Interviewer: The target is a VWA domain-containing protein from Bacteroidota: MRIILLLADTQGWLNEMGSQVIHSIQTAAKKLFSNKTYRLSVTAFAHIIERHYYKTLRHPGTGKFDVSLSEILQLIKDAATIDPQPMKGSVYFKRSLALSTAIGINKNGESSHTLTVISDEAGNIITAYPE

The starting binder is an antibody Fv: VH: QVQLQESGPGLVAPSQSLSITCTVSGFSLTKYSVNWVRQPPGKGLEWLGMISLDGETSYNSALKSRLSISKDNSKSQVFLKMNSLHTDDTARYYCARLAPADRDYWGQGTTVTVSS VL: DIVLTQSPASLSASVGETVTITCRASGNDDEFIAWYQQKQGKSPQLLVYYADILADGVPSRFSGSGSGTQYSLKINSLQPDDFGSYYCQHLLWSHTFGGGTKLEIK

Predicted complex (target, then binder):
């Protein structure tokens, strides 16, 4: 619904974003994209937006994308070509995609040209952020 | 369907070594890491270590000098060895596949009692 | 290594109540905190990972929150099946568990 998406884009109501609205996205659209070893669920994308989108304020001090939601999706899709590297001593994998233009601010407040995507051993995306 | 099952000695004397085998099915050890966790009677969970899909190991730093984890990918088995047992090593020992975006899978656990 | 300090150690509550369990990390945590439920005599089961993402099949009355060094598990509208022990764990490089919280029926 346009009203729900419009509310997701405004700062004043972001404190409500952990509400059922994001987690109530239709079950028939449980995945936004998928291939054999790299997949993004609606739930994981909602998590990325809640923590890492510049209009969300619930998690200050995290890296924040300052590009559109569709651009965030495309950046995550583009990272599929990066070979995942195991994060030593864990069950997680990391992809780092270097970009020619800034995509947001990292957790240190610096302009970032690097997308980081974290996935599990099955290829399910956990999170993504400017690093 | 994913399953893990632990097989161990039951009773072991102090100062001896413990060996436990985790037999897995429904997934390949070349694609998933396996973790070892123990729980003393009436107490909490303690992570012991893991072996990654490529054979690299990590250990609980407090127990590292006494632990060894290895595997045989072709037999679908993971091995835990602990040396120099104490009575406080009495616990239920689990092997587990921890895959947060999927669900986790745990064995039933096997009880090891360290007693003279 | 990260030390996870879980509180309270035990908690009594009635069906229908809302409870909150906390987990404090000794150092900066990358939000790779998981929460597990363990019923008496059973293996643990994952409830929450990466601080606030529910594992598949977990009822929505469970929720995780937190960042930095402070994390919480909240259970709304307690059901009889929710009584048992709860553990937090760091699932990145430390793998330590919190000391646990035993949730008992009042």
């Amino acid at each position: 619904m346009r009203i729900i998406l419009l509310l997701a884009d405004t700062q004043g109501w972001l404190n409500e974003m952990g509400s059922q609205v994001i987690h109530s996205i239709q079950t028939a659209a449980k995945k936004l994209f998928s291939n054999k070893t790299y997949r993004l669920s609606v739930t994981a994308f909602a998590h990325i937006i809640e923590r890492h989108y510049y209009k969300t304020l619930r998690h200050p001090g995290t890296g924040k994308f300052d590009v559109s939601l569709s651009e965030i999706l495309q950046l995550i899709k583009d990272a599929a070509t990066i070979d995942p590297q195991p994060m030593k001593g864990s069950v997680y994998f990391k992809r780092s995609l270097a970009l020619s233009t800034a995509i947001g601010i990292n957790k240190n407040g610096e302009s970032s040209h690097t997308l980081t995507v974290i996935s599990d051993e099955a290829g399910n995306i956990i999170t993504a952020y400017p690093e | 369907q994913v399953q893990l099952q632990e097989s161990g000695p039951g009773l072991v004397a102090p100062s001896q070594s413990l060996s436990i085998t985790c037999t897995v099915s429904g997934f390949s050890l070349t694609k998933y890491s396996v973790n070892w966790v123990r729980q003393p009677p009436g107490k909490g969970l303690e992570w012991l270590g893991m072996i990654s899909l490529d054979g690299e190991t990590s250990y609980n730093s407090a127990l590292k000098s006494r632990l060894s984890i290895s595997k045989d990918n072709s037999k679908s088995q993971v091995f835990l060895k602990m040396n120099s047992l104490h009575t406080d090593d009495t616990a239920r020992y689990y092997c587990a596949r921890l895959a947060p975006a999927d669900r986790d899978y745990w064995g039933q656990g096997t009880t090891v009692t360290v007693s003279s | 290594d990260i030390v996870l300090t879980q509180s309270p150690a035990s908690l009594s509550a009635s069906v229908g109540e809302t409870v909150t369990i906390t987990c404090r990390a000794s150092g900066n945590d990358d939000e790779f905190i998981a929460w597990y439920q363990q019923k008496q005599g059973k293996s643990p089961q994952l409830l929450v990972y990466y601080a606030d993402i529910l594992a598949d099949g977990v009822p929505s009355r469970f929720s995780g929150s937190g960042s930095g060094t402070q994390y919480s598990l909240k259970i709304n509208s307690l059901q009889p099946d929710d009584f048992g022990s709860y553990y937090c764990q760091h699932l990145l490089w430390s793998h330590t568990f919190g000391g646990g919280t035993k949730l008992e029926i009042k």

Where do they meet?

Designer: The heavy chain (HC) reaches the target's Asp120–Glu121 loop and Phe93. The light chain (LC) covers Tyr92, Ile126 and a helix bearing His47 and Arg51. Both touch the Gly89 loop. Every structure and binding outcome here is computed, not measured. Numbering is sequential along each chain, and residues without HC or LC are the target's.

Interviewer: Call the best design so far the reference. LC Leu91 grazes Ser90 and Tyr92. Suppose LC L91T is present. Is this a poorer binder?

Designer: No, a better one is predicted, and it becomes the reference. The threonine hydrogen-bonds to Tyr92, probably giving that hydroxyl a partner that leucine cannot.

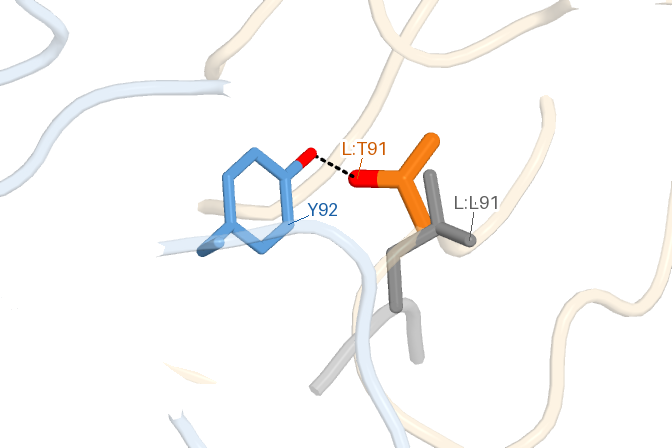
LC L91T beside Tyr92, with the old side chain gray, the new one orange and target residues blue. Dashes in these pictures mark polar contacts in a single prediction; the text follows the consensus of the predictions, so the two can differ.

Interviewer: LC Leu92 brushes Gly89, Ser90 and Tyr92. Does LC L92I bind any differently from the reference?

Designer: Yes, more weakly in the model, so leucine stays. The isoleucine rests on Ser90, and LC Trp93 gains a backbone hydrogen bond to Gly89. These contacts don't explain the loss.

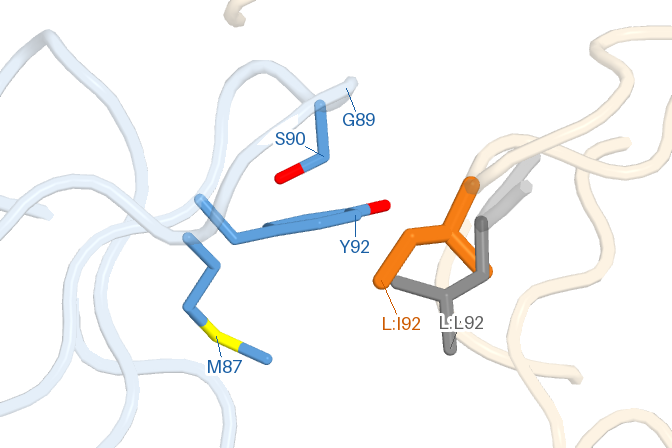
LC L92I with Met87, Gly89, Ser90 and Tyr92.

Interviewer: HC Ser33 hydrogen-bonds to Glu121 through both backbone and side chain. What's the outcome of HC S33V?

Designer: A large predicted reduction, with no reliable pose. Valine likely leaves the carboxylate short of a hydrogen-bond donor.

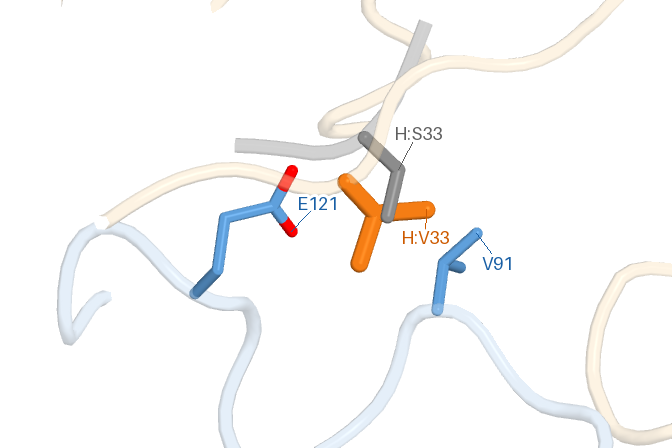
HC S33V with Val91 and Glu121.

Interviewer: LC Phe32 lies against Tyr92. How does LC F32L affect the bound state?

Designer: The modelled complex is greatly destabilised, and its geometry becomes uncertain. Leucine is hydrophobic too, so the flat ring probably matters.

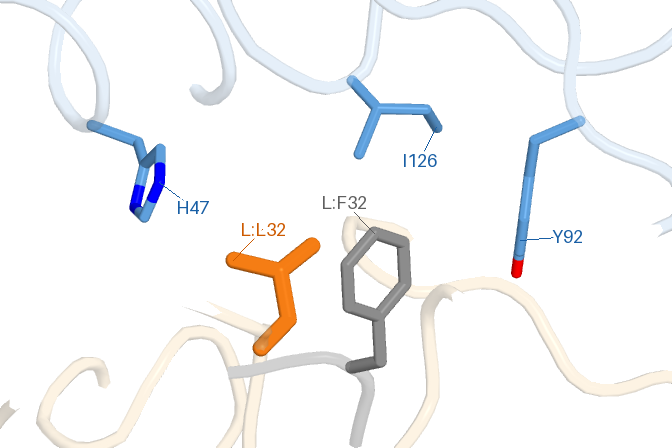
LC F32L with His47, Tyr92 and Ile126.

Interviewer: LC Tyr50 covers His47, Ile126 and Thr127. Would LC Y50D make a poorer binder?

Designer: Yes, a far poorer one by prediction, with no dependable placement. Burying a charge against Ile126 is presumably costly.

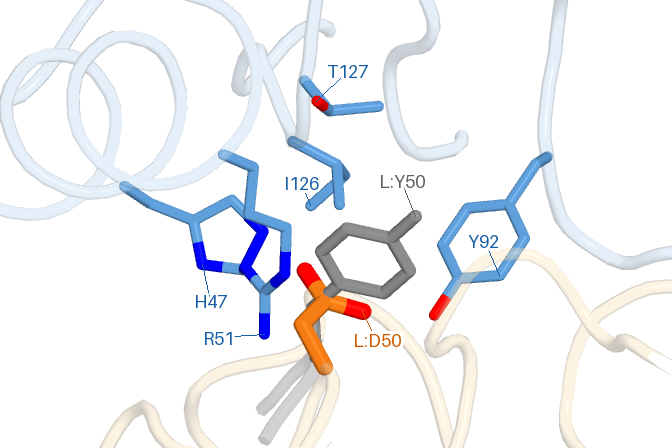
LC Y50D with His47, Arg51, Tyr92, Ile126 and Thr127.

Interviewer: HC Ala101 touches Asn124, and its backbone hydrogen-bonds to Asp120. Does HC A101R change binding?

Designer: Yes, it is expected to be much weaker, and no convincing pose emerges. Arginine might pair with Asp120, but so close an approach probably leaves it no room.

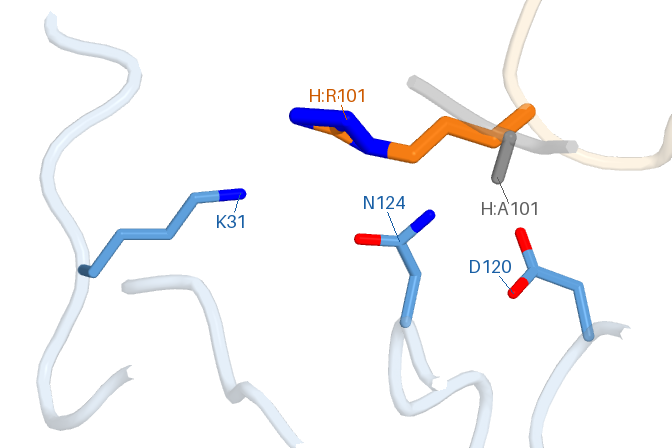
HC A101R with the target's Lys31, Asp120 and Asn124.

Interviewer: HC Leu53 sits on Phe93, and LC Phe32 on Tyr92. What comes of HC L53F with LC F32S?

Designer: A steep computed drop, without a trustworthy pose. Losing the LC ring could suffice, as the earlier leucine suggests, so HC L53F can't be judged separately.

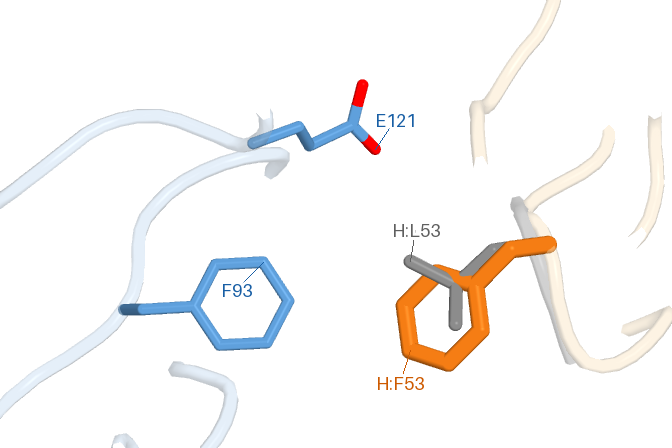
HC L53F with Phe93 and Glu121, the mutant laid onto the reference's pose.

Interviewer: HC Leu53 meets Phe93, HC Pro100 skims Asp120, and LC Asp56 skims Lys30. How do HC L53N, HC P100R and LC D56E together affect the bound state?

Designer: It is predicted to be severely destabilised, with no settled arrangement. Lost hydrophobic contact or a loosened CDR-H3 could be responsible, but no swap is isolated.

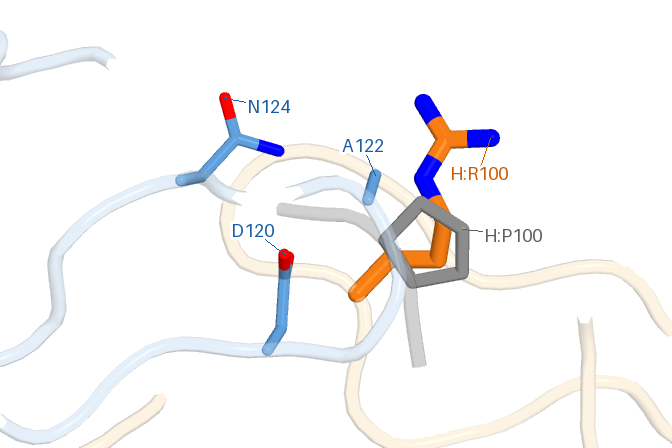
HC P100R with Asp120, Ala122 and Asn124.

Interviewer: LC Asp52 hydrogen-bonds to His47 and forms a salt bridge with Arg51, though it lies near the like-charged Glu50. Is LC D52P a poorer binder?

Designer: Yes, much poorer in the prediction, which cannot place it confidently. Proline can make neither side-chain bond and may distort the loop.

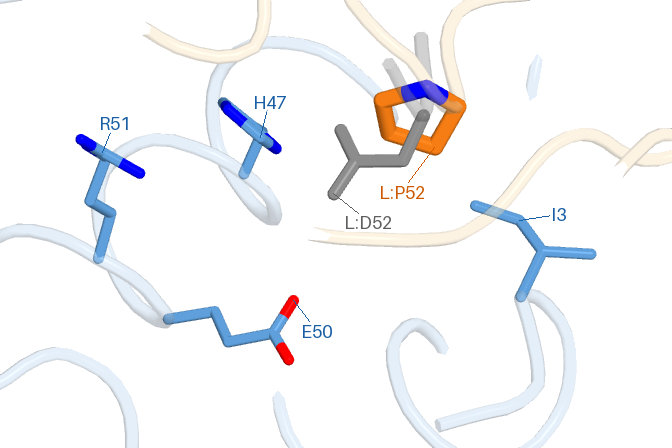
LC D52P with Ile3, His47, Glu50 and Arg51.

Interviewer: HC Ser58 has no consistent target contact. Does HC S58Y bind differently?

Designer: Yes, more strongly by prediction, making it the new reference. The tyrosine reaches Gly89, whose lack of a side chain probably lets a ring lie close.

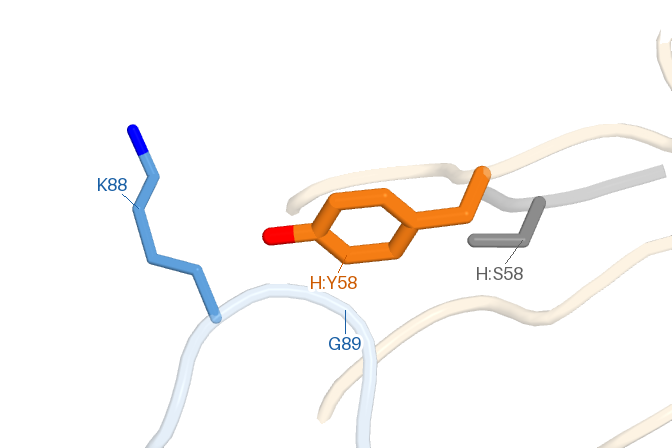
HC S58Y with Lys88 and Gly89.

Interviewer: HC Ala101 contacts Asp120 and Asn124, while LC Glu31 forms a salt bridge with Arg51. What's the outcome of HC A101G plus LC E31D?

Designer: A predicted improvement, and both carry forward. The glycine keeps the Asp120 backbone bond but loses Asn124, and the aspartate keeps the salt bridge. Less crowding or a less floppy acid might help, but neither swap can be credited alone.

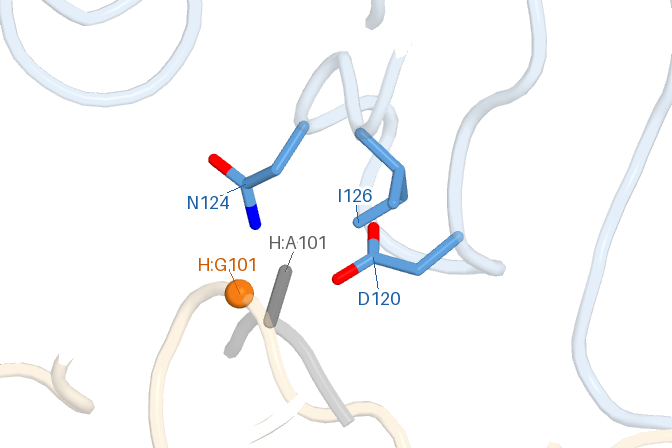
HC A101G with Asp120, Asn124 and Ile126.

Interviewer: HC Ala99 grazes Asp120 and Glu121, LC Tyr50 covers His47, Ile126 and Thr127, and LC Ile53 touches His47. How do HC A99D, LC Y50P and LC I53P affect the bound state?

Designer: It is heavily destabilised in the model, so the reference stands. Both prolines still meet His47 and some new bonds appear, but HC Asp102 loses its bond to Asn124. The new aspartate bonds to Ala122's backbone while crowding Asp120 and Glu121. Charge repulsion and a strained CDR-L2 are both plausible causes.

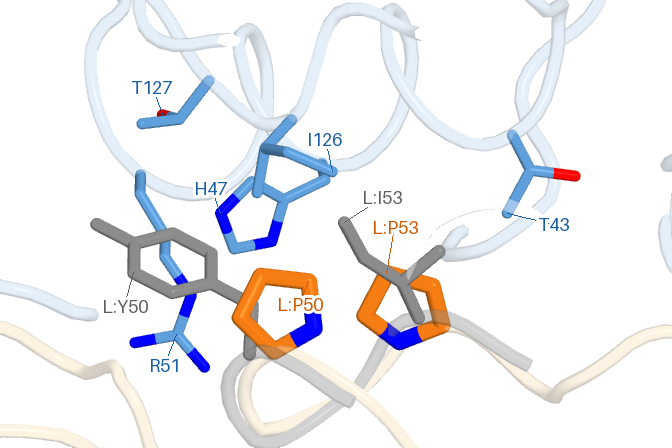
LC Y50P and LC I53P with Thr43, His47, Arg51, Ile126 and Thr127.

Interviewer: HC Lys31 only brushes Glu121. Would HC K31R be a poorer binder?

Designer: No, it is predicted to be about as good, and the reference is unchanged. Arginine keeps the charge and the same glancing contact.

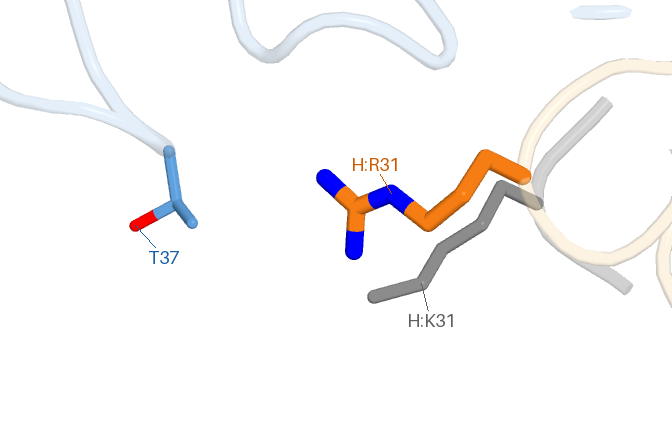
HC K31R with Thr37.

Interviewer: HC Lys31 brushes Glu121, LC Tyr50 covers His47, Ile126 and Thr127, and LC Trp93 has no stable contact. Do HC K31Q, LC Y50V and LC W93N together change binding?

Designer: Yes, it is predicted to be stronger, and all three are kept. The valine holds His47 and Ile126 but loses Thr127. The glutamine grazes Lys36 and Glu121, and the asparagine grazes Gly89. In the framework, LC Gly66 gains a backbone hydrogen bond to Arg51, and LC Ser67 bonds to His59. A smaller hydrophobic residue may let the LC settle closer, though the credit can't be divided.

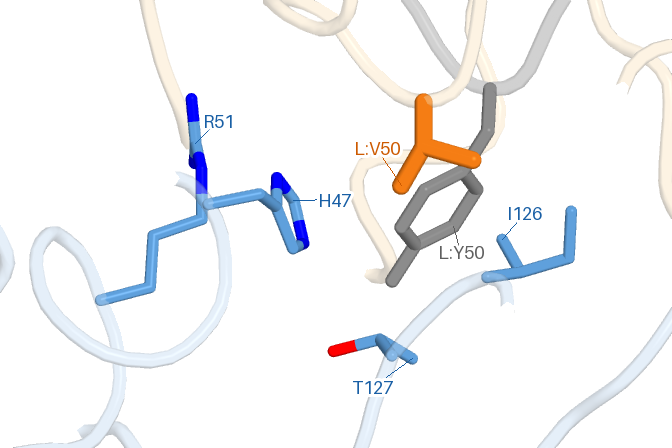
LC Y50V with His47, Arg51, Ile126 and Thr127.

Interviewer: Which design is best overall?

Designer: That last mutant, which has a confidently modelled interface and is predicted to bind far better than the start: VH: QVQLQESGPGLVAPSQSLSITCTVSGFSLTQYSVNWVRQPPGKGLEWLGMISLDGETYYNSALKSRLSISKDNSKSQVFLKMNSLHTDDTARYYCARLAPGDRDYWGQGTTVTVSS VL: DIVLTQSPASLSASVGETVTITCRASGNDDDFIAWYQQKQGKSPQLLVYVADILADGVPSRFSGSGSGTQYSLKINSLQPDDFGSYYCQHTLNSHTFGGGTKLEIK

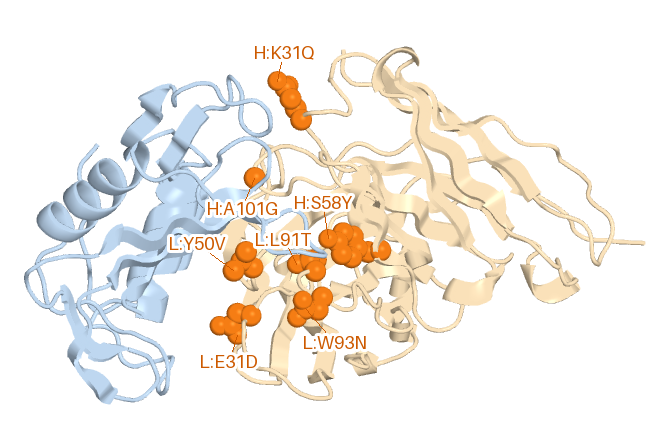
The final complex, with the target pale blue, the binder pale orange and side chains that differ from the start as orange spheres.

Interviewer: What does this target want from a binder?

Designer: The predictions favor a hydroxyl at HC 33 for Glu121, and both a ring at LC 32 and threonine at LC 91 for Tyr92. They favor tyrosine at HC 58 over Gly89, leucine at LC 92, and a tiny residue at HC 101, where the backbone meets Asp120. The best design also has acids at LC 31 and LC 52 for Arg51, and hydrophobic side chains at HC 53 for Phe93 and LC 50 for His47 and Ile126, where a ring is not required.

They argue against bulk at HC 101, an acid at LC 50 and proline at LC 52. Less certainly, since those swaps come bundled, they discourage other CDR-L2 prolines and an acid facing Asp120 and Glu121.